Biochemist: An arginine sits in the groove of 14-3-3 protein beta/alpha-1, in the basic pocket known for holding phosphorylated partners. That protein is our target, and the binder is a 73-residue minibinder.

Target sequence: MDKNDLVQKAKLAEQAERYDDMAAAMKAVTEQGGELSNEERNLLSVAYKNVVGARRSSWRVISSIEQKTEGNEKKQQMAREYREKIEAELQDICKDVLALLDNYLIANATQAESKVFYLKMKGDYYRYLSEVASGDSKKTTVENSQQAYQEAFDISKKDMQPTHPIRLGLALNFSVFYYEILNSPEQACSLAKAAFDEAIAELDTLNEDSYKDSTLIMQLLRDNLTLWTSENQGDEGDAGEGEN

Starting binder: MSLEELLELFFALLAELIRRLIASSDSDDPDDYSDEEDYLQRIDSSGSSGEIRELQDAIFKVFQAVKKAMKSQ

This is the structural model for those sequences.
């Protein structure tokens, strides 16, 4: 199928909220080789974000039910089996994305912005695998996630402005990796604060057409810092419940 | 207003915008809004209203004041 037809199919699938079809179309575009345009890159990212996001959301719901049904052996068994089915789907989706990243997207990237974007994605999808992994598998996916984020981070600091939305989004997600996966709230807060402060110092580099994405992500960094600071004061009302 | 006061106002208005966008979302899992994709997924599901647009306009005006204050430094 012609690339332009596949891209148009992906746009139709997005409007129809058929994200599995959208992801399949953009996977086919990617597998034709060459670099993706910014539009095609965003379509691929949006498609798989929705596809994997649905499984992540379902996994959290079923995992919560499984934990709350201690004492009802039949219900807990059913929840566990359904959670395992969702885990398998999530793992297959992440494997597909990681293969596209390794075999096409990262290999073919010629610009720092694209390379940072794809390495951030690689960190993200290994992080999603780490959320459901255990034992030796978790150690491997955590190491792979960290390595990808770190490489993206180093390139972004060298070659991108601190106000660039891709650099800021990477800092946000890498800080979440430290907090949620490595259980390292001090490192998470330090990374998020540094990214925020560096962007503040160059805020005047943004104009009417570019400020919205960057400043939104800066506010997300602030929101996480506020939340994480309150959660790390011990038991004084922040005792891990997370309810306001 | 000083630059510090303008920045504080700017991010306070952005925090209010995010709060309104998330409140109009059907997602009820607050522990999942910590990374860029989780926030964007929730925001993408919300609509735009006249009150949202008025807040966005106020944010833009404060942003212009911030830029002016930074250039005066």

Structural biologist: That is the target's Arg127. The binder has three helices, with a loop before the second that reaches the pocket. All the structures and binding effects we discuss are computed, not measured in a laboratory.

Biochemist: The starting design is the current lead. Does L7I+F11M+F63I compromise binding?

Structural biologist: Yes, severely, in the prediction. In the binder's first helix, Phe11 lies against the target's Phe196, Ile200, Met218, Gln219 and Arg222, whereas methionine keeps only Phe196 and Arg222. The isoleucines at 7 and 63 retain their predecessors' partners. I suspect this largely hydrophobic patch suits a broad ring, though the swaps aren't separated.

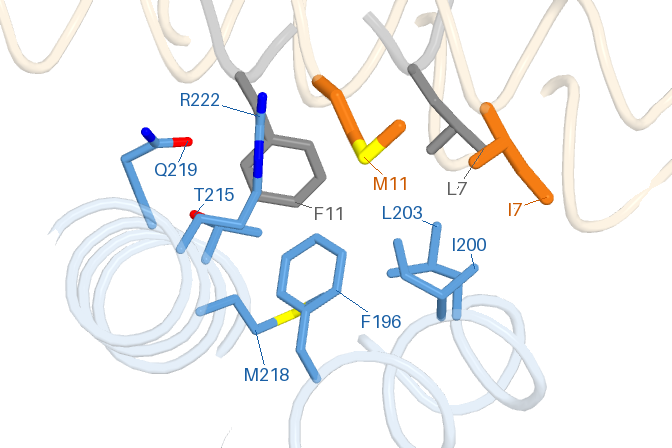
F11M and L7I near the target's Phe196, Ile200, Met218 and Arg222, with old side chains gray, new ones orange and target residues blue. These views use one predicted model apiece and draw its polar contacts as dashes; some don't hold up in repeat predictions, and the text doesn't count them.

Biochemist: My colleague thinks D32M+E36P+K71R binds more poorly than the current lead. Is that true?

Structural biologist: No, it is predicted to bind more strongly, and becomes the current lead. Loop residue 32 trades a salt bridge with the target's Arg60 for packing against Val176, Tyr179, Glu180 and Trp228. Early in the second helix, residue 36 gives up the target's Lys120 and Asn173 to rest on Leu172 and Ile217. Arg71 only grazes the target's Asp204. Covering nonpolar surface plausibly outweighs the lost salt bridges.

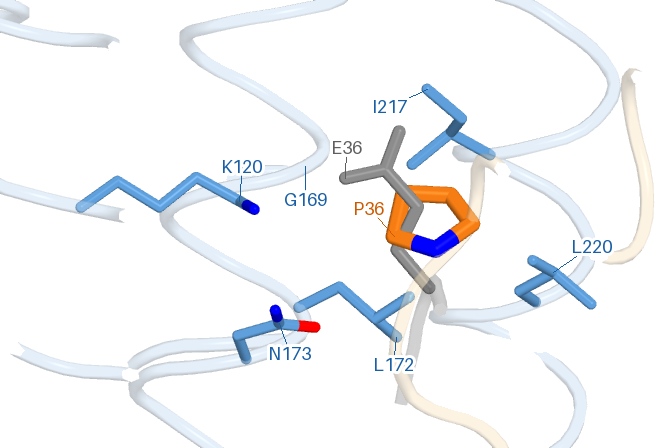
E36P beside the target's Lys120, Leu172, Asn173 and Ile217.

Biochemist: Would the binder do better or worse after L14N+F60V+V66E?

Structural biologist: Much worse, by the prediction. The binder's Leu14 rests on the target's Thr215 and Gln219; asparagine adds hydrogen bonds to Thr215 but offers less nonpolar surface. In the third helix, Val60 keeps the target's Tyr211 but loses Glu208, Glu66 loses a faint contact with Leu203, and unchanged Phe63 leaves Leu206 and Tyr211. The new hydrogen bonds apparently cannot repay that packing.

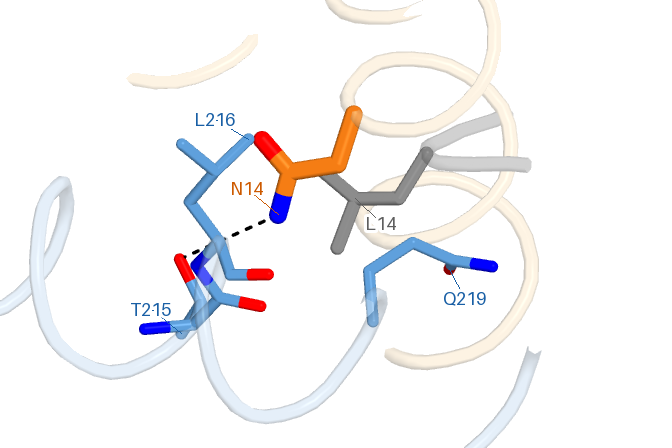
L14N with the target's Thr215, Leu216 and Gln219.

Biochemist: Does P36K+L40A+I43A weaken binding relative to the current lead?

Structural biologist: Yes, it is expected to. In the binder's second helix, Lys36 keeps the target's Ile217 but loses Leu172. Ala40 hardly reaches Asp213 and Leu216, which leucine covered, and Ala43 loses Leu216 altogether. This face probably needs more hydrophobic bulk.

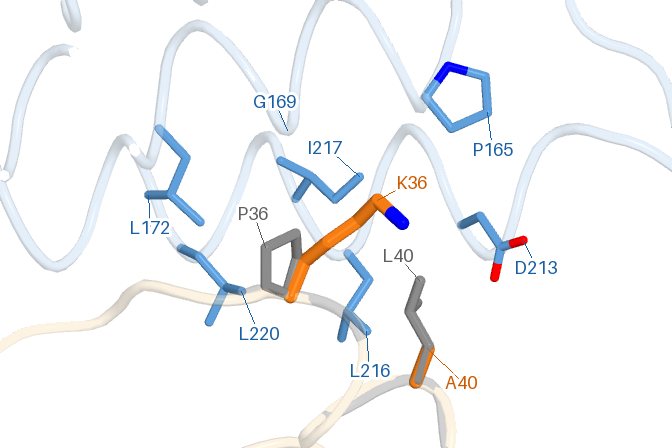
P36K and L40A near the target's Leu172, Asp213, Leu216 and Ile217.

Biochemist: Is my colleague right that I18T+F60R binds more poorly?

Structural biologist: Yes, the prediction agrees. Ile18, in the binder's first helix, spans the target's Leu216, Gln219 and Leu220, while the smaller, polar threonine just brushes Leu216. Arg60 keeps the target's Glu208 but loses the ring contact with Tyr211. Either loss could matter.

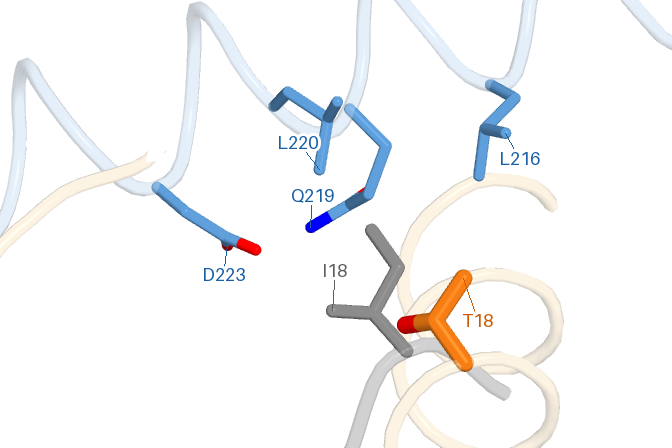
I18T with the target's Leu216, Gln219 and Leu220.

Biochemist: Better or worse after Y33D+K67A?

Structural biologist: Worse, as modelled. The binder's loop residue Tyr33 lies on the target's Leu220 and Asp223, with a backbone hydrogen bond to Asn224. Aspartate instead pairs with Arg56 and Arg127, while the binder's Asp35 loses Arg56, so the acids may compete. In the third helix, Ala67 loses lysine's contact with the target's Asp204 and its hydrogen bond to the Leu206 backbone.

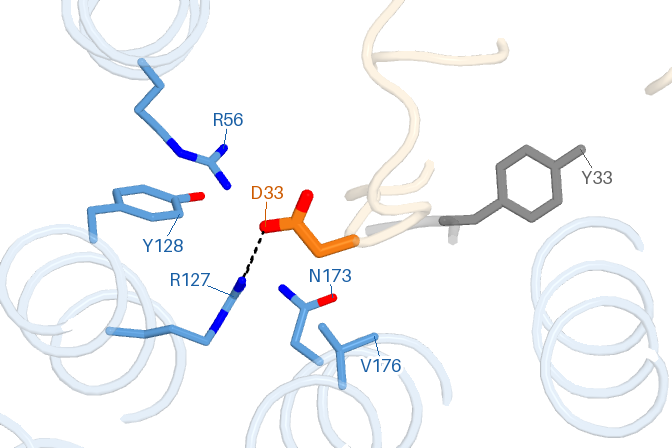
Y33D near the target's Arg56 and Arg127, with the old binder laid onto the new pose.

Biochemist: Does A15I+E37D+R71N compromise binding?

Structural biologist: Yes, predicted binding falls. In the binder's second helix, Glu37 forms a salt bridge with the target's Lys120; the shorter aspartate pairs with Lys49 instead. Ile15 meets the target's Gln219 as alanine did, and residue 71 still skims Asp204. The binder's Phe11 also loses Arg222, so there are several possible causes.

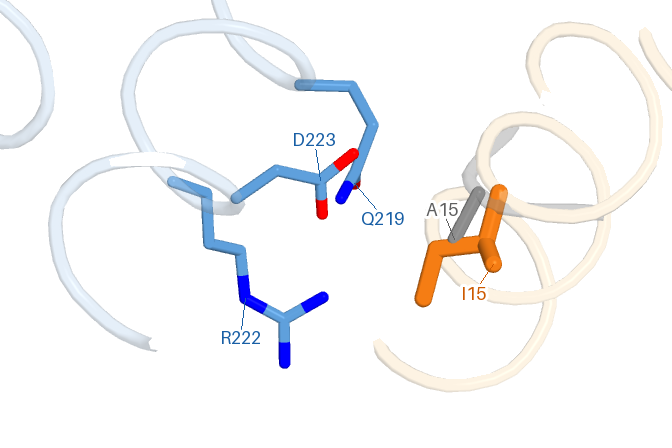
A15I beside the target's Gln219, Arg222 and Asp223.

Biochemist: My colleague expects F11N+L14E+L17M to bind more poorly. Is that so?

Structural biologist: Yes, it is predicted to be far worse, with no reliable placement on the target, so I can't describe new contacts. The binder's Leu17 only grazed the target's Leu216, but Phe11 and Leu14 covered the surface from Phe196 to Thr215 and Gln219. Making both polar probably removes an anchor.

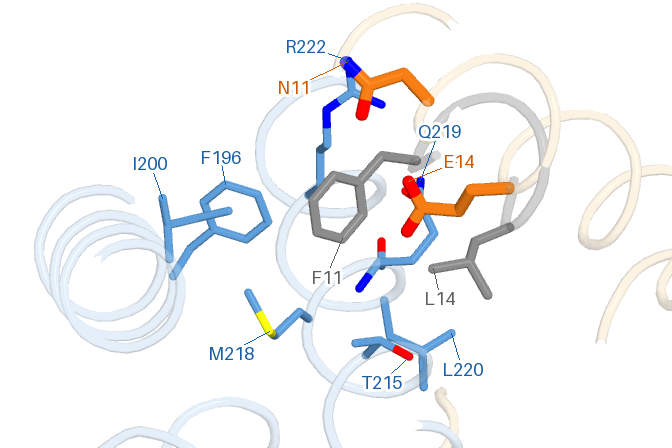
F11N and L14E near the target's Phe196, Ile200, Thr215 and Gln219, with the variant laid onto the earlier design's pose.

Biochemist: Would binding be better or worse after I43Y+Q56D?

Structural biologist: Better, the prediction says, and this becomes the current lead. The binder's Tyr43 keeps isoleucine's contact with the target's Leu216 and extends to Lys212. In the third helix, Asp56 replaces a faint touch on the target's Tyr211 with a salt bridge to that same lysine. A ring for its hydrocarbon stem and an acid for its charge look complementary, though I can't divide the credit.

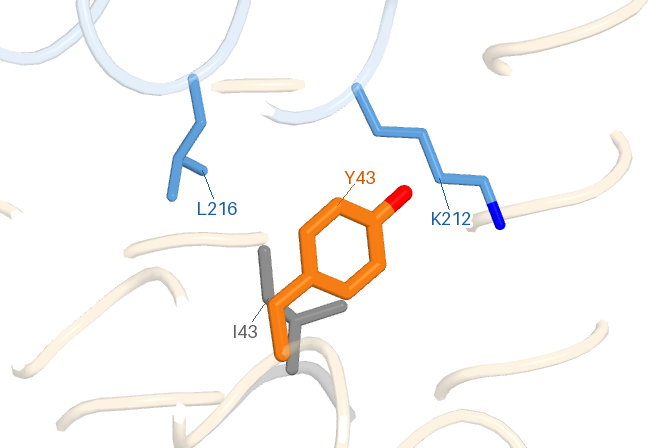
I43Y with the target's Lys212 and Leu216.

Biochemist: Does E37T+Y39V+S45R compromise binding?

Structural biologist: No, it roughly matches the current lead in the prediction, so we keep the lead. In the binder's second helix, Thr37 loses the Lys120 bridge, Val39 shifts from the target's Leu220 to Leu216, and Arg45 gains a bridge to Glu14. The binder's Asp35 loses its bridges to Arg56 and Arg127, while Leu40 gains the target's Ile217. Gains may offset losses.

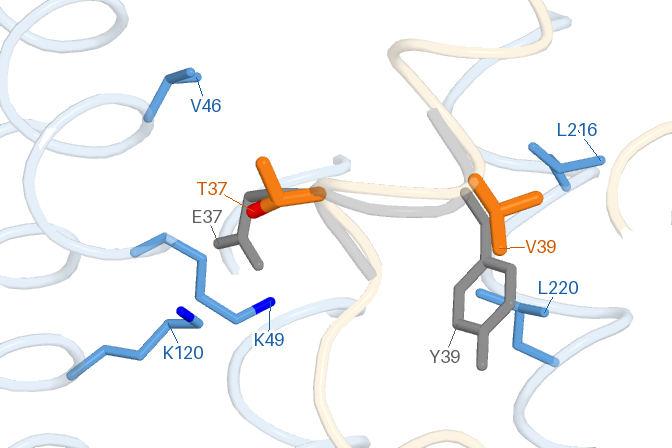
Y39V and E37T near the target's Lys49, Lys120, Leu216 and Leu220.

Biochemist: Is I18T+D35N a poorer binder, as my colleague thinks?

Structural biologist: Yes, by the prediction. The binder's Asp35 sits much as a phosphate would, bridging to the target's Lys49, Arg56 and Arg127 and hydrogen bonding to Tyr128 and Asn173. Neutral asparagine retains only packing on Lys49, and the binder's Met32 loses its patch. Thr18 trades the target's Leu216 for a hydrogen bond to Asp223. The missing charge is a reasonable suspect, but I18T may contribute.

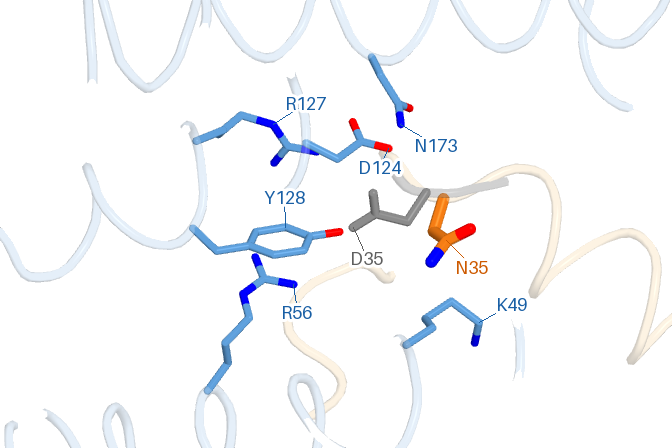
D35N among the target's Lys49, Arg56, Arg127, Tyr128 and Asn173.

Biochemist: Better or worse after D31A+S45R?

Structural biologist: Neither; predicted binding is similar, and the current lead stays. The binder's loop residue 31 only skims the target's Leu227 either way. Arg45 brushes the target's Glu14, where serine had no steady partner. Both positions seem peripheral.

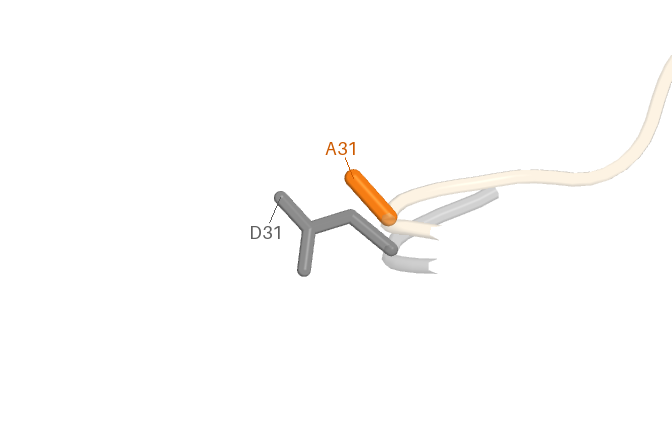
D31A, with no target residue close enough to be drawn.

Biochemist: Does A23E+S45R compromise binding?

Structural biologist: No, it is predicted to be about level, and isn't carried forward. Position 23, in the binder's first helix, has no steady contact before or after. Arg45 does bridge to the target's Glu14, but a pair at the rim, competing with water, may be worth little.

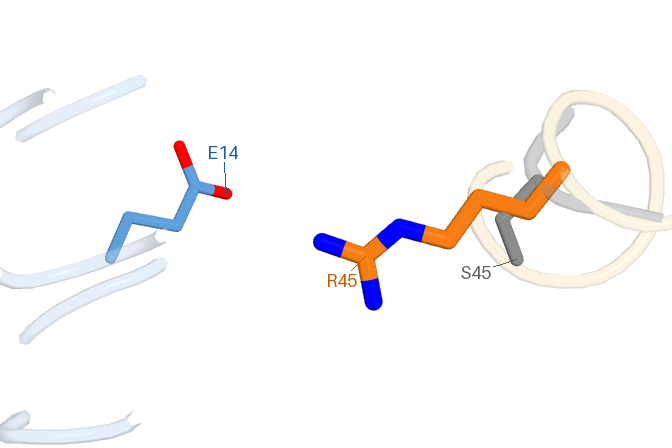
S45R with the target's Glu14.

Biochemist: My colleague thinks E37T+I59V binds more poorly. True?

Structural biologist: Yes, much more poorly, as computed. The binder's Thr37 loses the target's Lys120 and scarcely reaches Val46, while third-helix residue 59 grazes Tyr211 before and after. Since E37T was tolerated alongside other swaps, the contacts don't explain a drop this large.

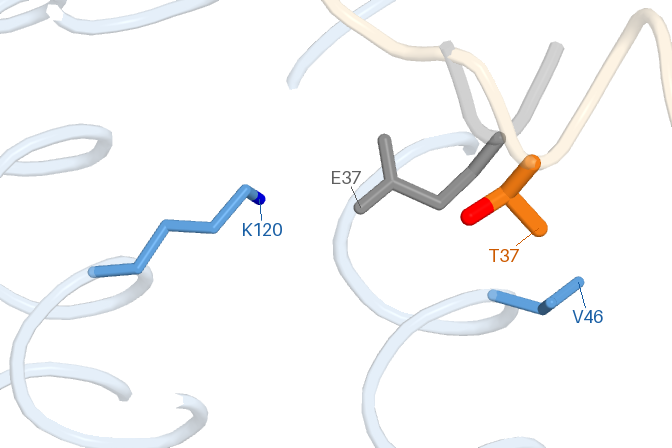
E37T near the target's Val46 and Lys120.

Biochemist: Would the binder do better or worse after L7F+E37D+M70V?

Structural biologist: Worse, in the model. The binder's Phe7 packs more fully than leucine against the target's Ile200 and Leu203. However, Asp37 loses Lys120, and third-helix Val70 keeps Asp204 but loses methionine's contact with Leu203. The two shortened side chains may cost more than the ring adds.

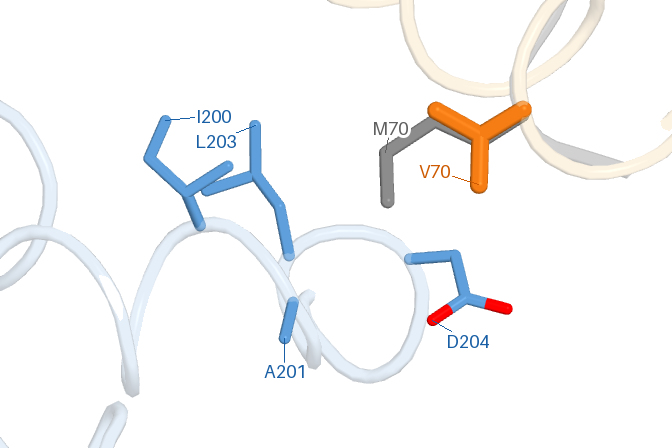
M70V beside the target's Ile200, Leu203 and Asp204.

Biochemist: Does I18T+E37D compromise binding?

Structural biologist: Yes, it is predicted to. The binder's Thr18 hydrogen bonds to the target's Asp223 and keeps Gln219, but leaves Leu216 and Leu220. Asp37 again misses Lys120, and the binder's Asp35 loses Arg56 and Arg127. Every design with either swap falls behind, though neither appears alone.

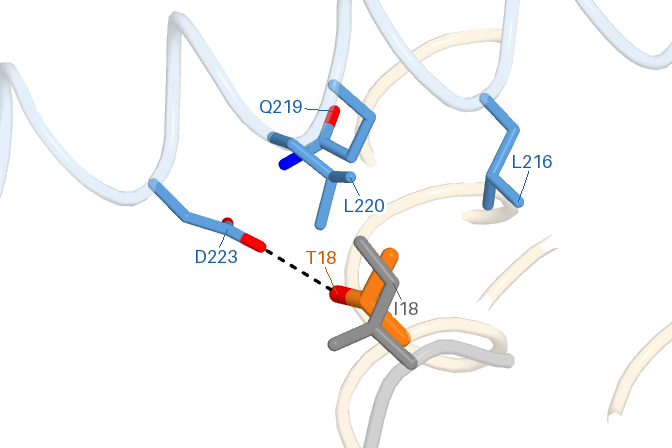
I18T near the target's Leu216, Gln219, Leu220 and Asp223.

Biochemist: Which design is best overall?

Structural biologist: The one carrying D32M+E36P+K71R and I43Y+Q56D. It is predicted to bind far better than the start, with a confidently modelled interface.

Final binder: MSLEELLELFFALLAELIRRLIASSDSDDPDMYSDPEDYLQRYDSSGSSGEIRELDDAIFKVFQAVKKAMRSQ

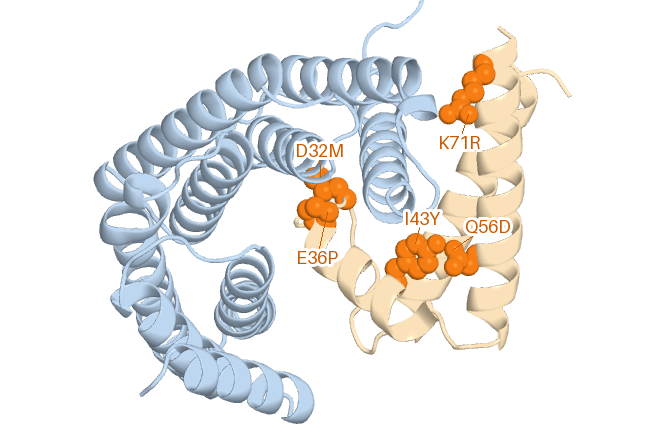
The whole final complex, with the target pale blue, the binder pale orange and side chains that differ from the start as orange spheres.

Biochemist: So what does this target want from a binder?

Structural biologist: The predictions favor broad hydrophobic packing around a few well-placed acids, although these preferences come from grouped swaps. In the binder's first helix, that means an aromatic at 11 for the target's Phe196 and Ile200, and aliphatic side chains at 14 and 18 along Thr215 to Leu220. In the third, Phe60 and Phe63 cover the target's Tyr211, while long Lys67 and Met70 reach Asp204.

Through the binder's loop and second helix, they favor Met32 against the target's Trp228, Tyr33 on Leu220, Pro36 on Leu172 and Ile217, and bulky Leu40 and Tyr43 on Leu216. The acids belong at 35 for the basic pocket, at 37, preferably glutamate, for the target's Lys120, and at 56 for Lys212.

They argue against shrinking the packing residues or making them polar, even for a new hydrogen bond, and against neutralizing 35 or adding an acid at 33. Swaps at binder positions 23, 31 and 45 appear to offer little.